Client: An isoleucine in the target's N-terminal loop lies right against my nanobody's CDR3. The target is Mediator of RNA polymerase II transcription subunit 31, from Galdieria.

Target: MEHSPITEKERFELELELLESFANPMYIHYLAQSGLLDDPAFQRYLHYLQYWQRKPYVYYVEFPHALAFLKLLQVESFRQAMKRQEFALMVYQQQVCSEITCNGK

Starting nanobody: QVQLVESGGGLVQAGGSLRLSCAASGISFPFLYRAWYRQDPGKQRALVARILLTGNIKYDDSVKGRFTISRDNAKNTVHLQMNSLKPEDTAVYYCNALYLISGTKYWGQGTQVTVSS

A model of the two together, with the target as the first chain:
């Protein structure tokens, strides 16, 4: 089996794409249901991705909610709650409301 | 131990179809990045198609409209449906995966695709 390290360019581009996928709470819900958010290695990787919060990496992030959800993903209770579709939909609705002015909720 | 196993290559006449498959084992969850590359004698491997866990897809211009990449995350398998094959599609095709958690890229052993006139 042939294997080698990922290049810095590959890592930068793929980690940015992965990070920005976290702006979608329904994708986070998918990851929670798949069991990936329970994996200790993945939890350590999520902590590692926090470098996108700092300069200069933060300047490349198009969807700022991705960074907010990355912070929430560090919290065990959030990871567990995102397994439930009702909770994930509530988070999605709160995000949509913040973008287009929520009516009475 | 991580292994990538390709299947589905072979000999086919021009205009025909082949479906390549690549199953991953030795890891408990899907890779972020799955791809097919081709290699011509004396050249570097060139990207044919790639698909991310997010579902985002990219194709080389020469195969757009003829090849379709897909993934089955439950089986940890990626496929390349190759339609309207041309003799210039003849090459060794390699399955490729990147595992960001370990920072490692993996390659299969390659499968020969031969398209005759």
């Amino acid at each position: 089996m042939e294997h080698s390290p990922i290049t810095e360019k590959e890592r930068f581009e793929l980690e940015l794409e992965l990070l920005e996928s976290f702006a979608n709470p329904m994708y986070i819900h998918y990851l929670a249901q798949s069991g990936l958010l329970d994996d200790p290695a993945f939890q350590r990787y999520l902590h590692y991705l926090q470098y996108w919060q700092r300069k200069p990496y933060v300047y490349y992030v198009e969807f700022p909610h991705a960074l907010a959800f990355l912070k929430l993903l560090q919290v065990e209770s959030f990871r567990q709650a995102m397994k439930r579709q009702e909770f994930a939909l509530m988070v999605y609705q709160q995000q949509v409301c913040s973008e287009i002015t929520c009516n009475g909720k | 131990q991580v292994q990538l196993v390709e299947s589905g290559g072979g000999l086919v006449q021009a205009g025909g179809s082949l479906r390549l498959s690549c199953a991953a084992s030795g890891i408990s969850f899907p890779f972020l990045y799955r791809a097919w590359y081709r290699q011509d004698p004396g050249k570097q491997r060139a990207l044919v198609a790639r698909i991310l866990l997010t579902g985002n897809i990219k194709y080389d211009d020469s195969v757009k409209g003829r090849f379709t990449i897909s993934r089955d995350n439950a089986k940890n398998t990626v496929h390349l449906q190759m339609n309207s094959l041309k003799p210039e599609d003849t090459a060794v095709y390699y399955c490729n995966a990147l595992y960001l958690i370990s920072g490692t890229k993996y390659w299969g052993q390659g499968t020969q695709v031969t398209v005759s006139s």

Consultant: That is Ile6, numbering each chain sequentially rather than by an antibody scheme. CDR3 pairs its backbone with that stretch, while all the CDRs touch the target's helices. Every structure and outcome here is computed, not measured. Each mutant is built on and compared with the incumbent, the best design so far.

Client: Is p.Leu100Phe predicted to bind more strongly or more weakly than the start?

Consultant: More weakly. Leu100, in CDR3, rests on the target's Leu14 and Tyr45. With phenylalanine no reliable pose emerges, perhaps because the rigid ring fits poorly there.

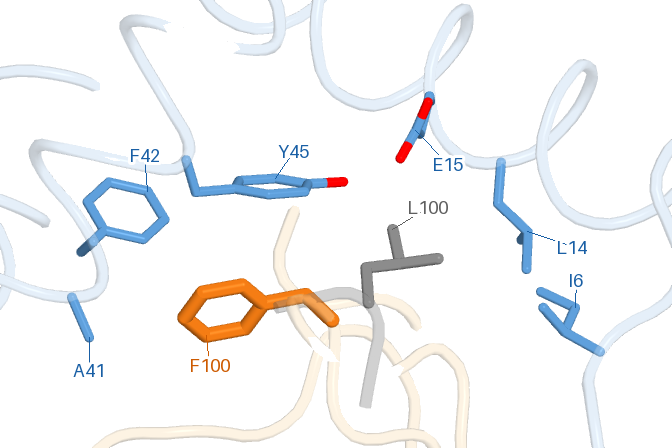
p.Leu100Phe near target Leu14 and Tyr45, with the old side chain gray, the new orange and the target's residues blue. Here and below, any dashes link polar atoms that lie close in one sampled model; a bond that most other predictions lack is treated as absent in the text.

Client: Weaker or stronger: p.Ser28Asn+p.Asn56Lys?

Consultant: Neither, by prediction. CDR1 position 28 only grazes the target's Asp39 either way. In CDR2, Asn56 hydrogen-bonds to target Glu17, which lysine merely brushes despite its opposite charge. That bond seems dispensable in this pairing.

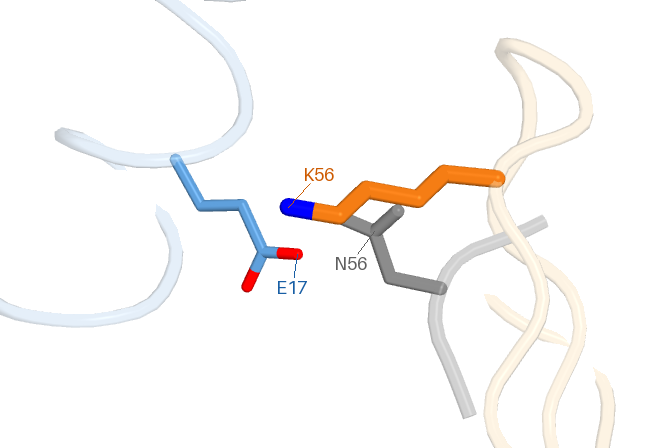
p.Asn56Lys beside target Glu17.

Client: Does p.Thr104Arg+p.Lys105Ala make it a weaker binder?

Consultant: Yes, far weaker in the model, with no dependable pose. In CDR3, Thr104 touches target His3, while Lys105 pairs backbones with Ser4, leans on Ile6 and forms a salt bridge with Glu10. Alanine cannot make that bridge, though arginine may share the blame.

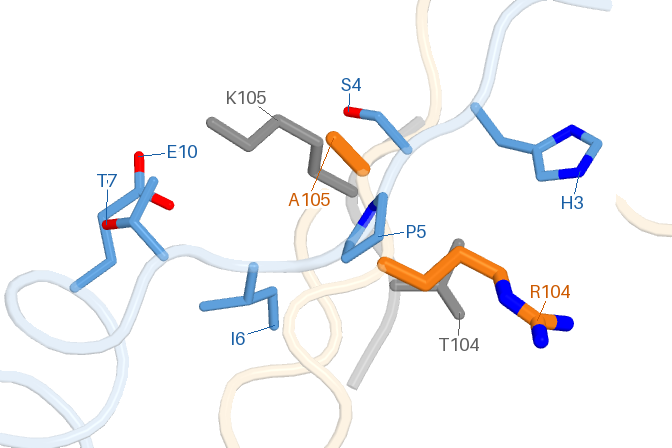
p.Thr104Arg+p.Lys105Ala laid onto the earlier pose, along target His3 to Glu10.

Client: Is binding enhanced by p.Tyr99Lys+p.Gly103Leu?

Consultant: No, predicted binding is diminished, and the pose is uncertain. In CDR3, Tyr99 skims target Ile6 and Gly103 hydrogen-bonds to its backbone. Leucine might crowd that pairing, but the replacements cannot be judged separately.

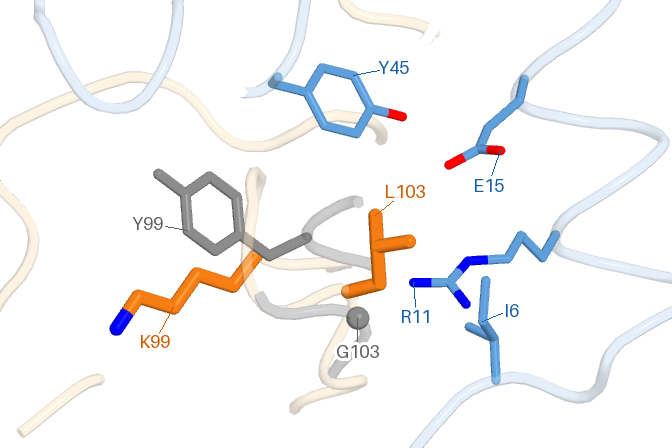
p.Tyr99Lys+p.Gly103Leu near target Ile6 and Arg11.

Client: Would you estimate that p.Tyr99Trp+p.Leu100Thr improves, impairs or maintains binding?

Consultant: It is predicted to maintain it. Trp99 reaches target Tyr45. Thr100 keeps Leu14, adds Ile6 and hydrogen-bonds to Arg11, Glu15 and Tyr45. Losses elsewhere, including the framework Asn73 bond to target Tyr30, may offset those gains. The start remains the incumbent.

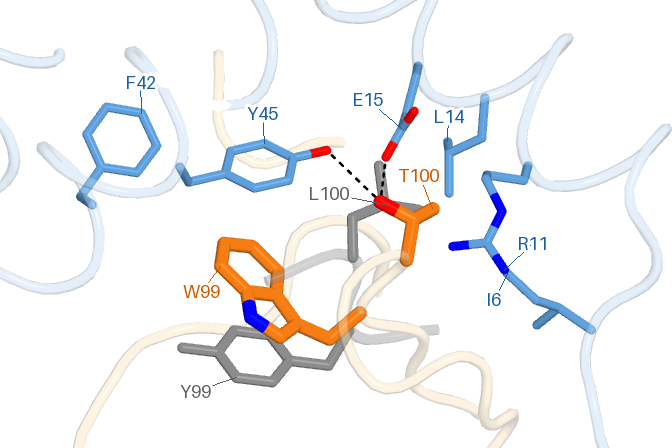
p.Tyr99Trp+p.Leu100Thr near target Arg11, Glu15 and Tyr45.

Client: Which better describes p.Leu53Asn, stronger or weaker?

Consultant: Stronger, as computed, so it becomes the incumbent. This CDR2 residue moves from the target's Leu31 to its Tyr30. A small polar amide may suit this tyrosine-lined edge better than leucine does.

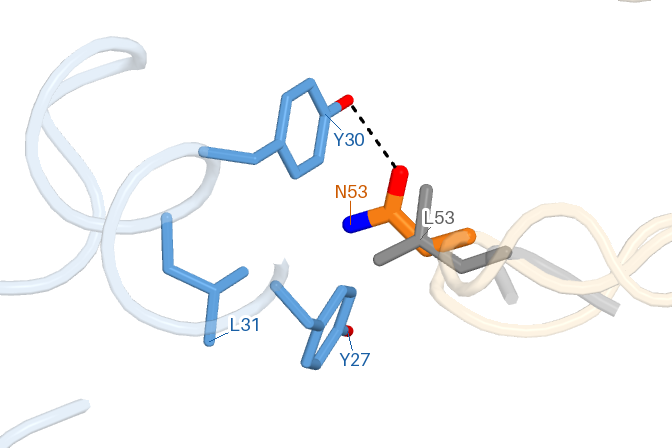
p.Leu53Asn beside target Tyr27, Tyr30 and Leu31.

Client: Weaker or stronger: p.Tyr33Asn+p.Thr104Val?

Consultant: Much stronger by prediction, and both replacements carry forward. CDR1's Tyr33 presses on target Leu14, which asparagine hardly reaches. Val104 keeps threonine's contact with His3. Meanwhile the binder's Phe31 settles against target Leu18, Leu36 and Phe42. Removing the tyrosine may let CDR1 seat differently, and valine favors extended backbones, but neither can be credited alone.

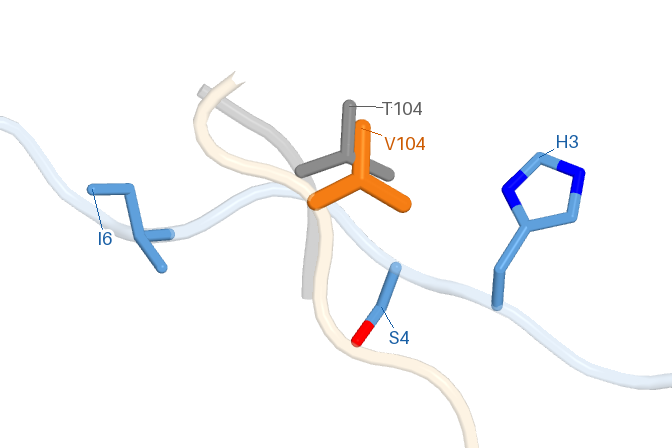
p.Thr104Val beside target His3, Ser4 and Ile6.

Client: Does p.Pro30Ser weaken binding?

Consultant: No, the model has it stronger, making this the incumbent. CDR1's Pro30 sits on target Leu36, whereas serine only brushes Leu36 and Tyr30. Framework Trp107 gains contact with target His3. The local contacts hardly explain the gain; a freer backbone beside Phe31 might.

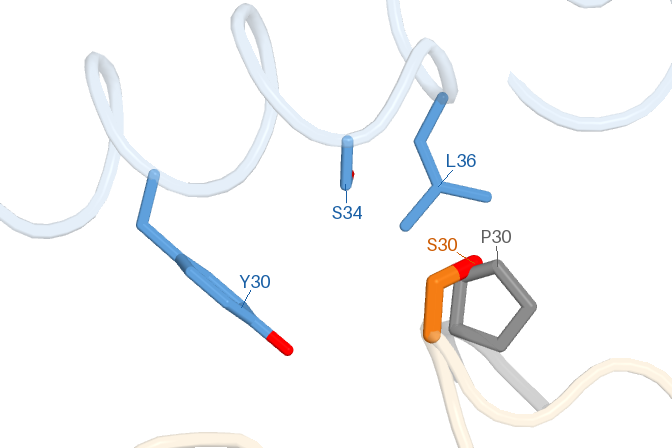
p.Pro30Ser near target Tyr30, Ser34 and Leu36.

Client: Does p.Gly103Thr enhance binding?

Consultant: No, it is expected to fall sharply. Threonine keeps the backbone bond to target Ile6 and adds packing on Ile6 and Arg11, but the binder's Leu100 loses the backbone bond it now makes to Arg11. A side chain here may push CDR3 out of position.

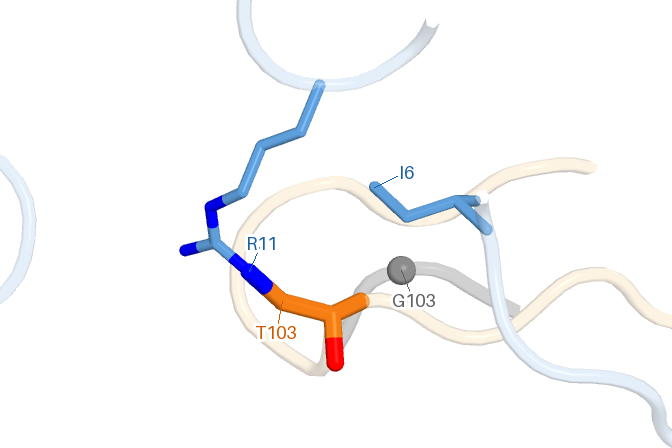
p.Gly103Thr against target Ile6 and Arg11.

Client: What is your estimate for p.Ser30Tyr+p.Gly103Leu?

Consultant: Predicted binding is severely impaired, with no trustworthy pose. Tyrosine adds bulk where serine skims target Leu36, and leucine replaces the glycine paired with Ile6. The threonine result makes position 103 the likelier culprit, without clearing position 30.

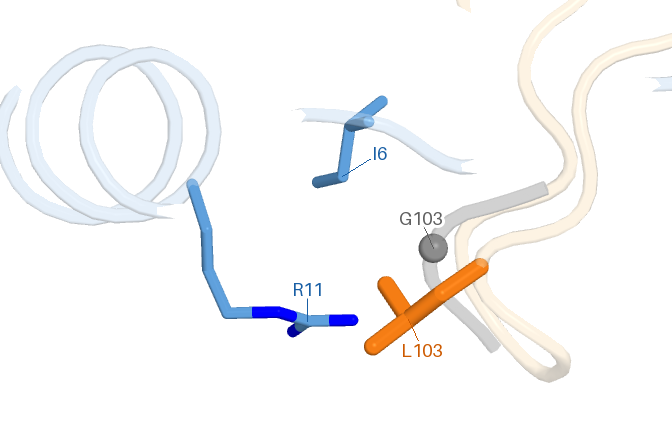
p.Gly103Leu laid onto the earlier pose, near target Ile6 and Arg11.

Client: Is p.Phe31Thr stronger or weaker than the incumbent?

Consultant: Far weaker, the model says. CDR1's Phe31 spans the target's Leu18, Leu36, Phe42 and Tyr45, and threonine retains only Leu36. A short polar side chain apparently leaves this hydrophobic patch unfilled.

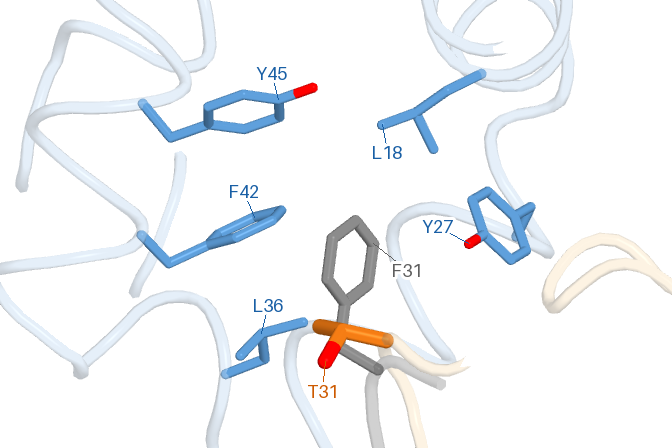
p.Phe31Thr among target Leu18, Leu36, Phe42 and Tyr45.

Client: Weaker or stronger: p.Asn56Trp+p.Lys105Glu?

Consultant: Much weaker as computed, and no convincing pose appears. Tryptophan replaces the amide bonded to target Glu17, and glutamate puts a negative charge where lysine bridges to target Glu10. Repulsion is plausible, though tryptophan's bulk could also matter.

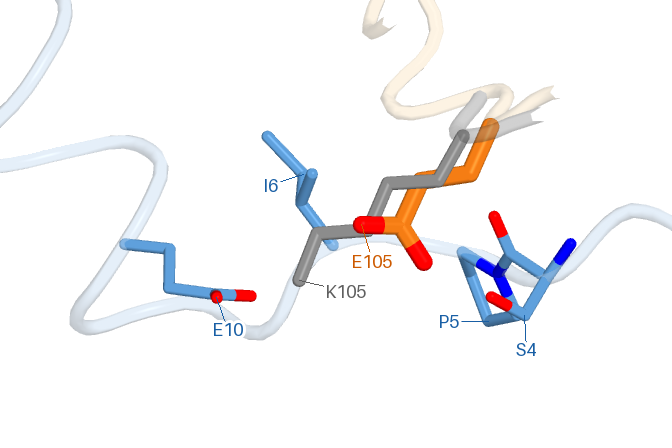
p.Lys105Glu laid onto the earlier pose, near target Ile6 and Glu10.

Client: Does p.Leu98Ala make a weaker binder?

Consultant: Yes, predicted to be far weaker, without a settled pose. Leu98, in CDR3, lies against target Ile6. Alanine probably leaves a gap where the target's loop needs hydrophobic support.

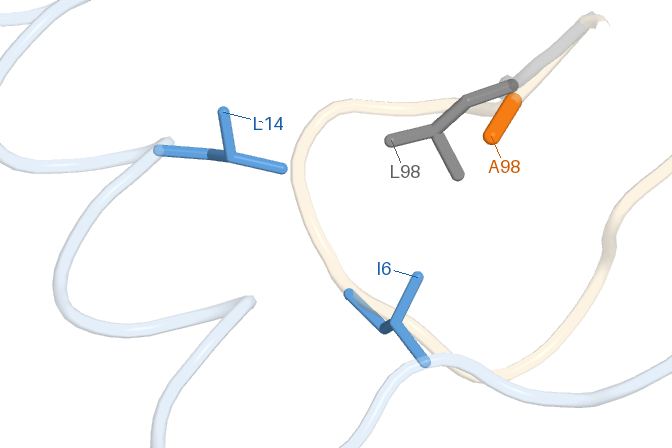
p.Leu98Ala laid onto the earlier pose, near target Ile6 and Leu14.

Client: Is binding enhanced by p.Asn53Ser+p.Leu98Met?

Consultant: No, modelled binding is diminished. In the incumbent, Asn53 hydrogen-bonds to target Tyr27, which the shorter serine scarcely reaches. Met98 still meets Ile6, but the binder's Trp107 loses its contact with His3 and its hydrogen bond to Ser4. Either replacement could be responsible.

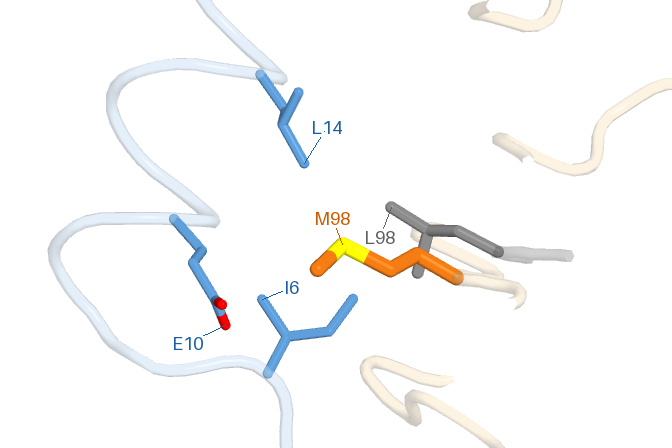
p.Leu98Met near target Ile6, Glu10 and Leu14.

Client: Does p.Phe31Val improve, impair or maintain binding?

Consultant: It is predicted to impair it greatly. Like threonine, valine keeps target Leu36 but loses Leu18, Phe42 and Tyr45. Hydrophobicity alone seems insufficient without the ring's reach.

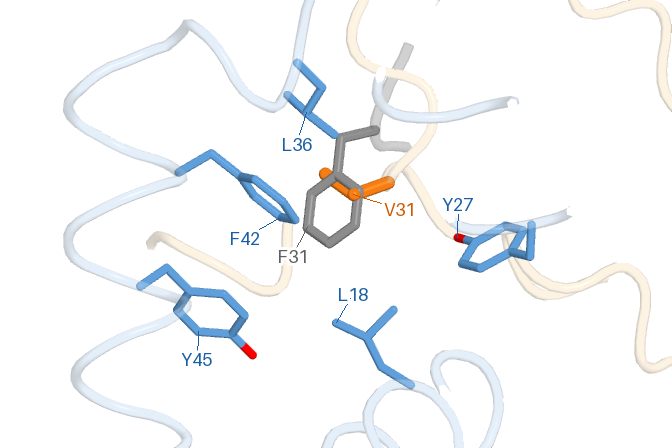
p.Phe31Val among target Leu18, Leu36, Phe42 and Tyr45.

Client: Which describes p.Leu98Val+p.Leu100Trp, stronger or weaker?

Consultant: Far weaker, by prediction. Val98 only grazes target Ile6 and Leu14. Trp100 lands on Leu18, giving up leucine's packing on Leu14 and Glu15 and its backbone bond to Arg11. One side chain may be too short and the other too large, though their effects are entangled.

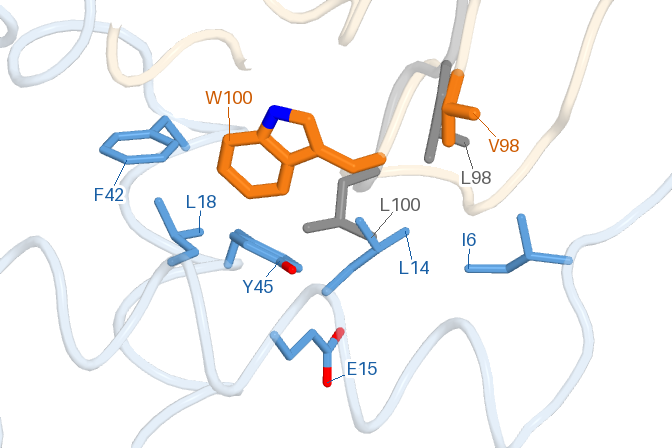
p.Leu98Val+p.Leu100Trp near target Ile6, Leu14, Glu15 and Leu18.

Client: Weaker or stronger: p.Leu52Gly?

Consultant: Weaker in the model. CDR2's Leu52 covers target Leu14 and Glu17, while glycine holds no lasting contact. The binder's Lys105 also slips off Ile6, suggesting that this leucine steadies the wider interface.

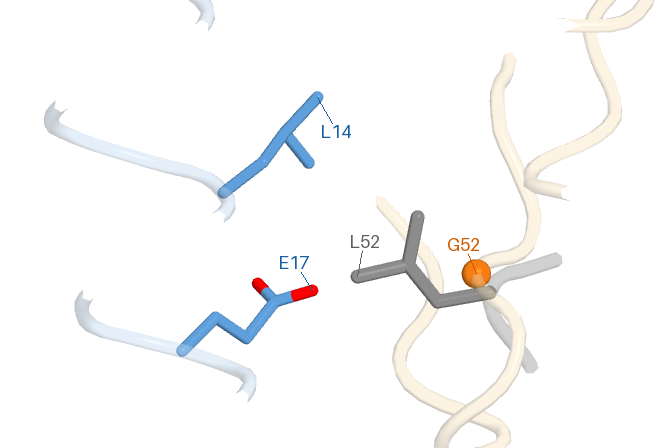
p.Leu52Gly beside target Leu14 and Glu17.

Client: Does p.Leu100Asn weaken binding?

Consultant: Yes, the computed loss is large. Asparagine packs against and hydrogen-bonds to target Tyr45 but abandons Arg11, Leu14 and Glu15. The binder's Thr54 also leaves target Tyr27. Since threonine, alongside Trp99, is tolerated and stays on Leu14, fit against that helix may matter more than polarity alone.

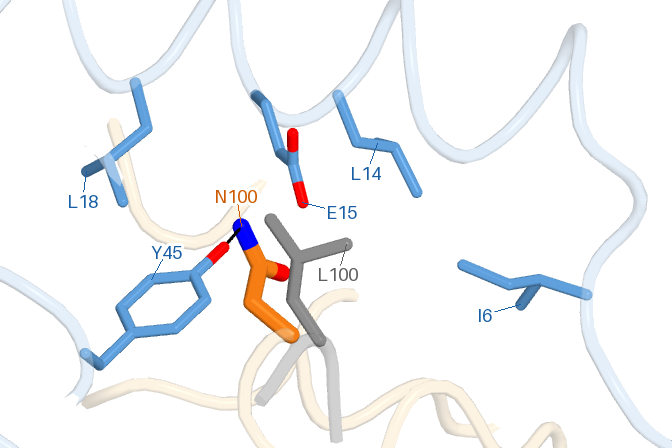
p.Leu100Asn near target Leu14, Glu15 and Tyr45.

Client: Which design comes out best?

Consultant: The one carrying p.Pro30Ser+p.Tyr33Asn+p.Leu53Asn+p.Thr104Val. It is predicted to bind far better than the start, with a confidently modelled interface.

Final nanobody: QVQLVESGGGLVQAGGSLRLSCAASGISFSFLNRAWYRQDPGKQRALVARILNTGNIKYDDSVKGRFTISRDNAKNTVHLQMNSLKPEDTAVYYCNALYLISGVKYWGQGTQVTVSS

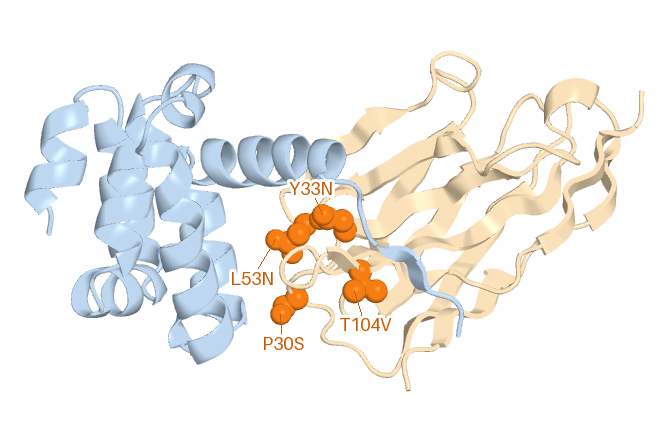
The whole final complex, with the target pale blue, the binder pale orange and side chains differing from the start as orange spheres.

Client: So what does this target want from a binder?

Consultant: Along the target's N-terminal stretch, the predictions favor backbone pairing through the binder's Gly103, Lys105 and Trp107, with Leu98 supporting Ile6 and the lysine's positive charge facing Glu10.

On the helices, they favor a large hydrophobic ring at binder position 31, spanning Leu18, Leu36, Phe42 and Tyr45, and leucines at 52 and 100 covering Leu14. They also prefer serine to proline at 30, an amide at 53 near target Tyr27, and Asn33 with Val104 as a pair.

They argue against shrinking binder residues 31, 52 or 98, placing an aromatic or asparagine at 100, adding a side chain at 103 and, less certainly, removing or reversing the charge at 105. Extra contacts alone do not ensure better predicted binding, particularly when neighboring residues lose theirs.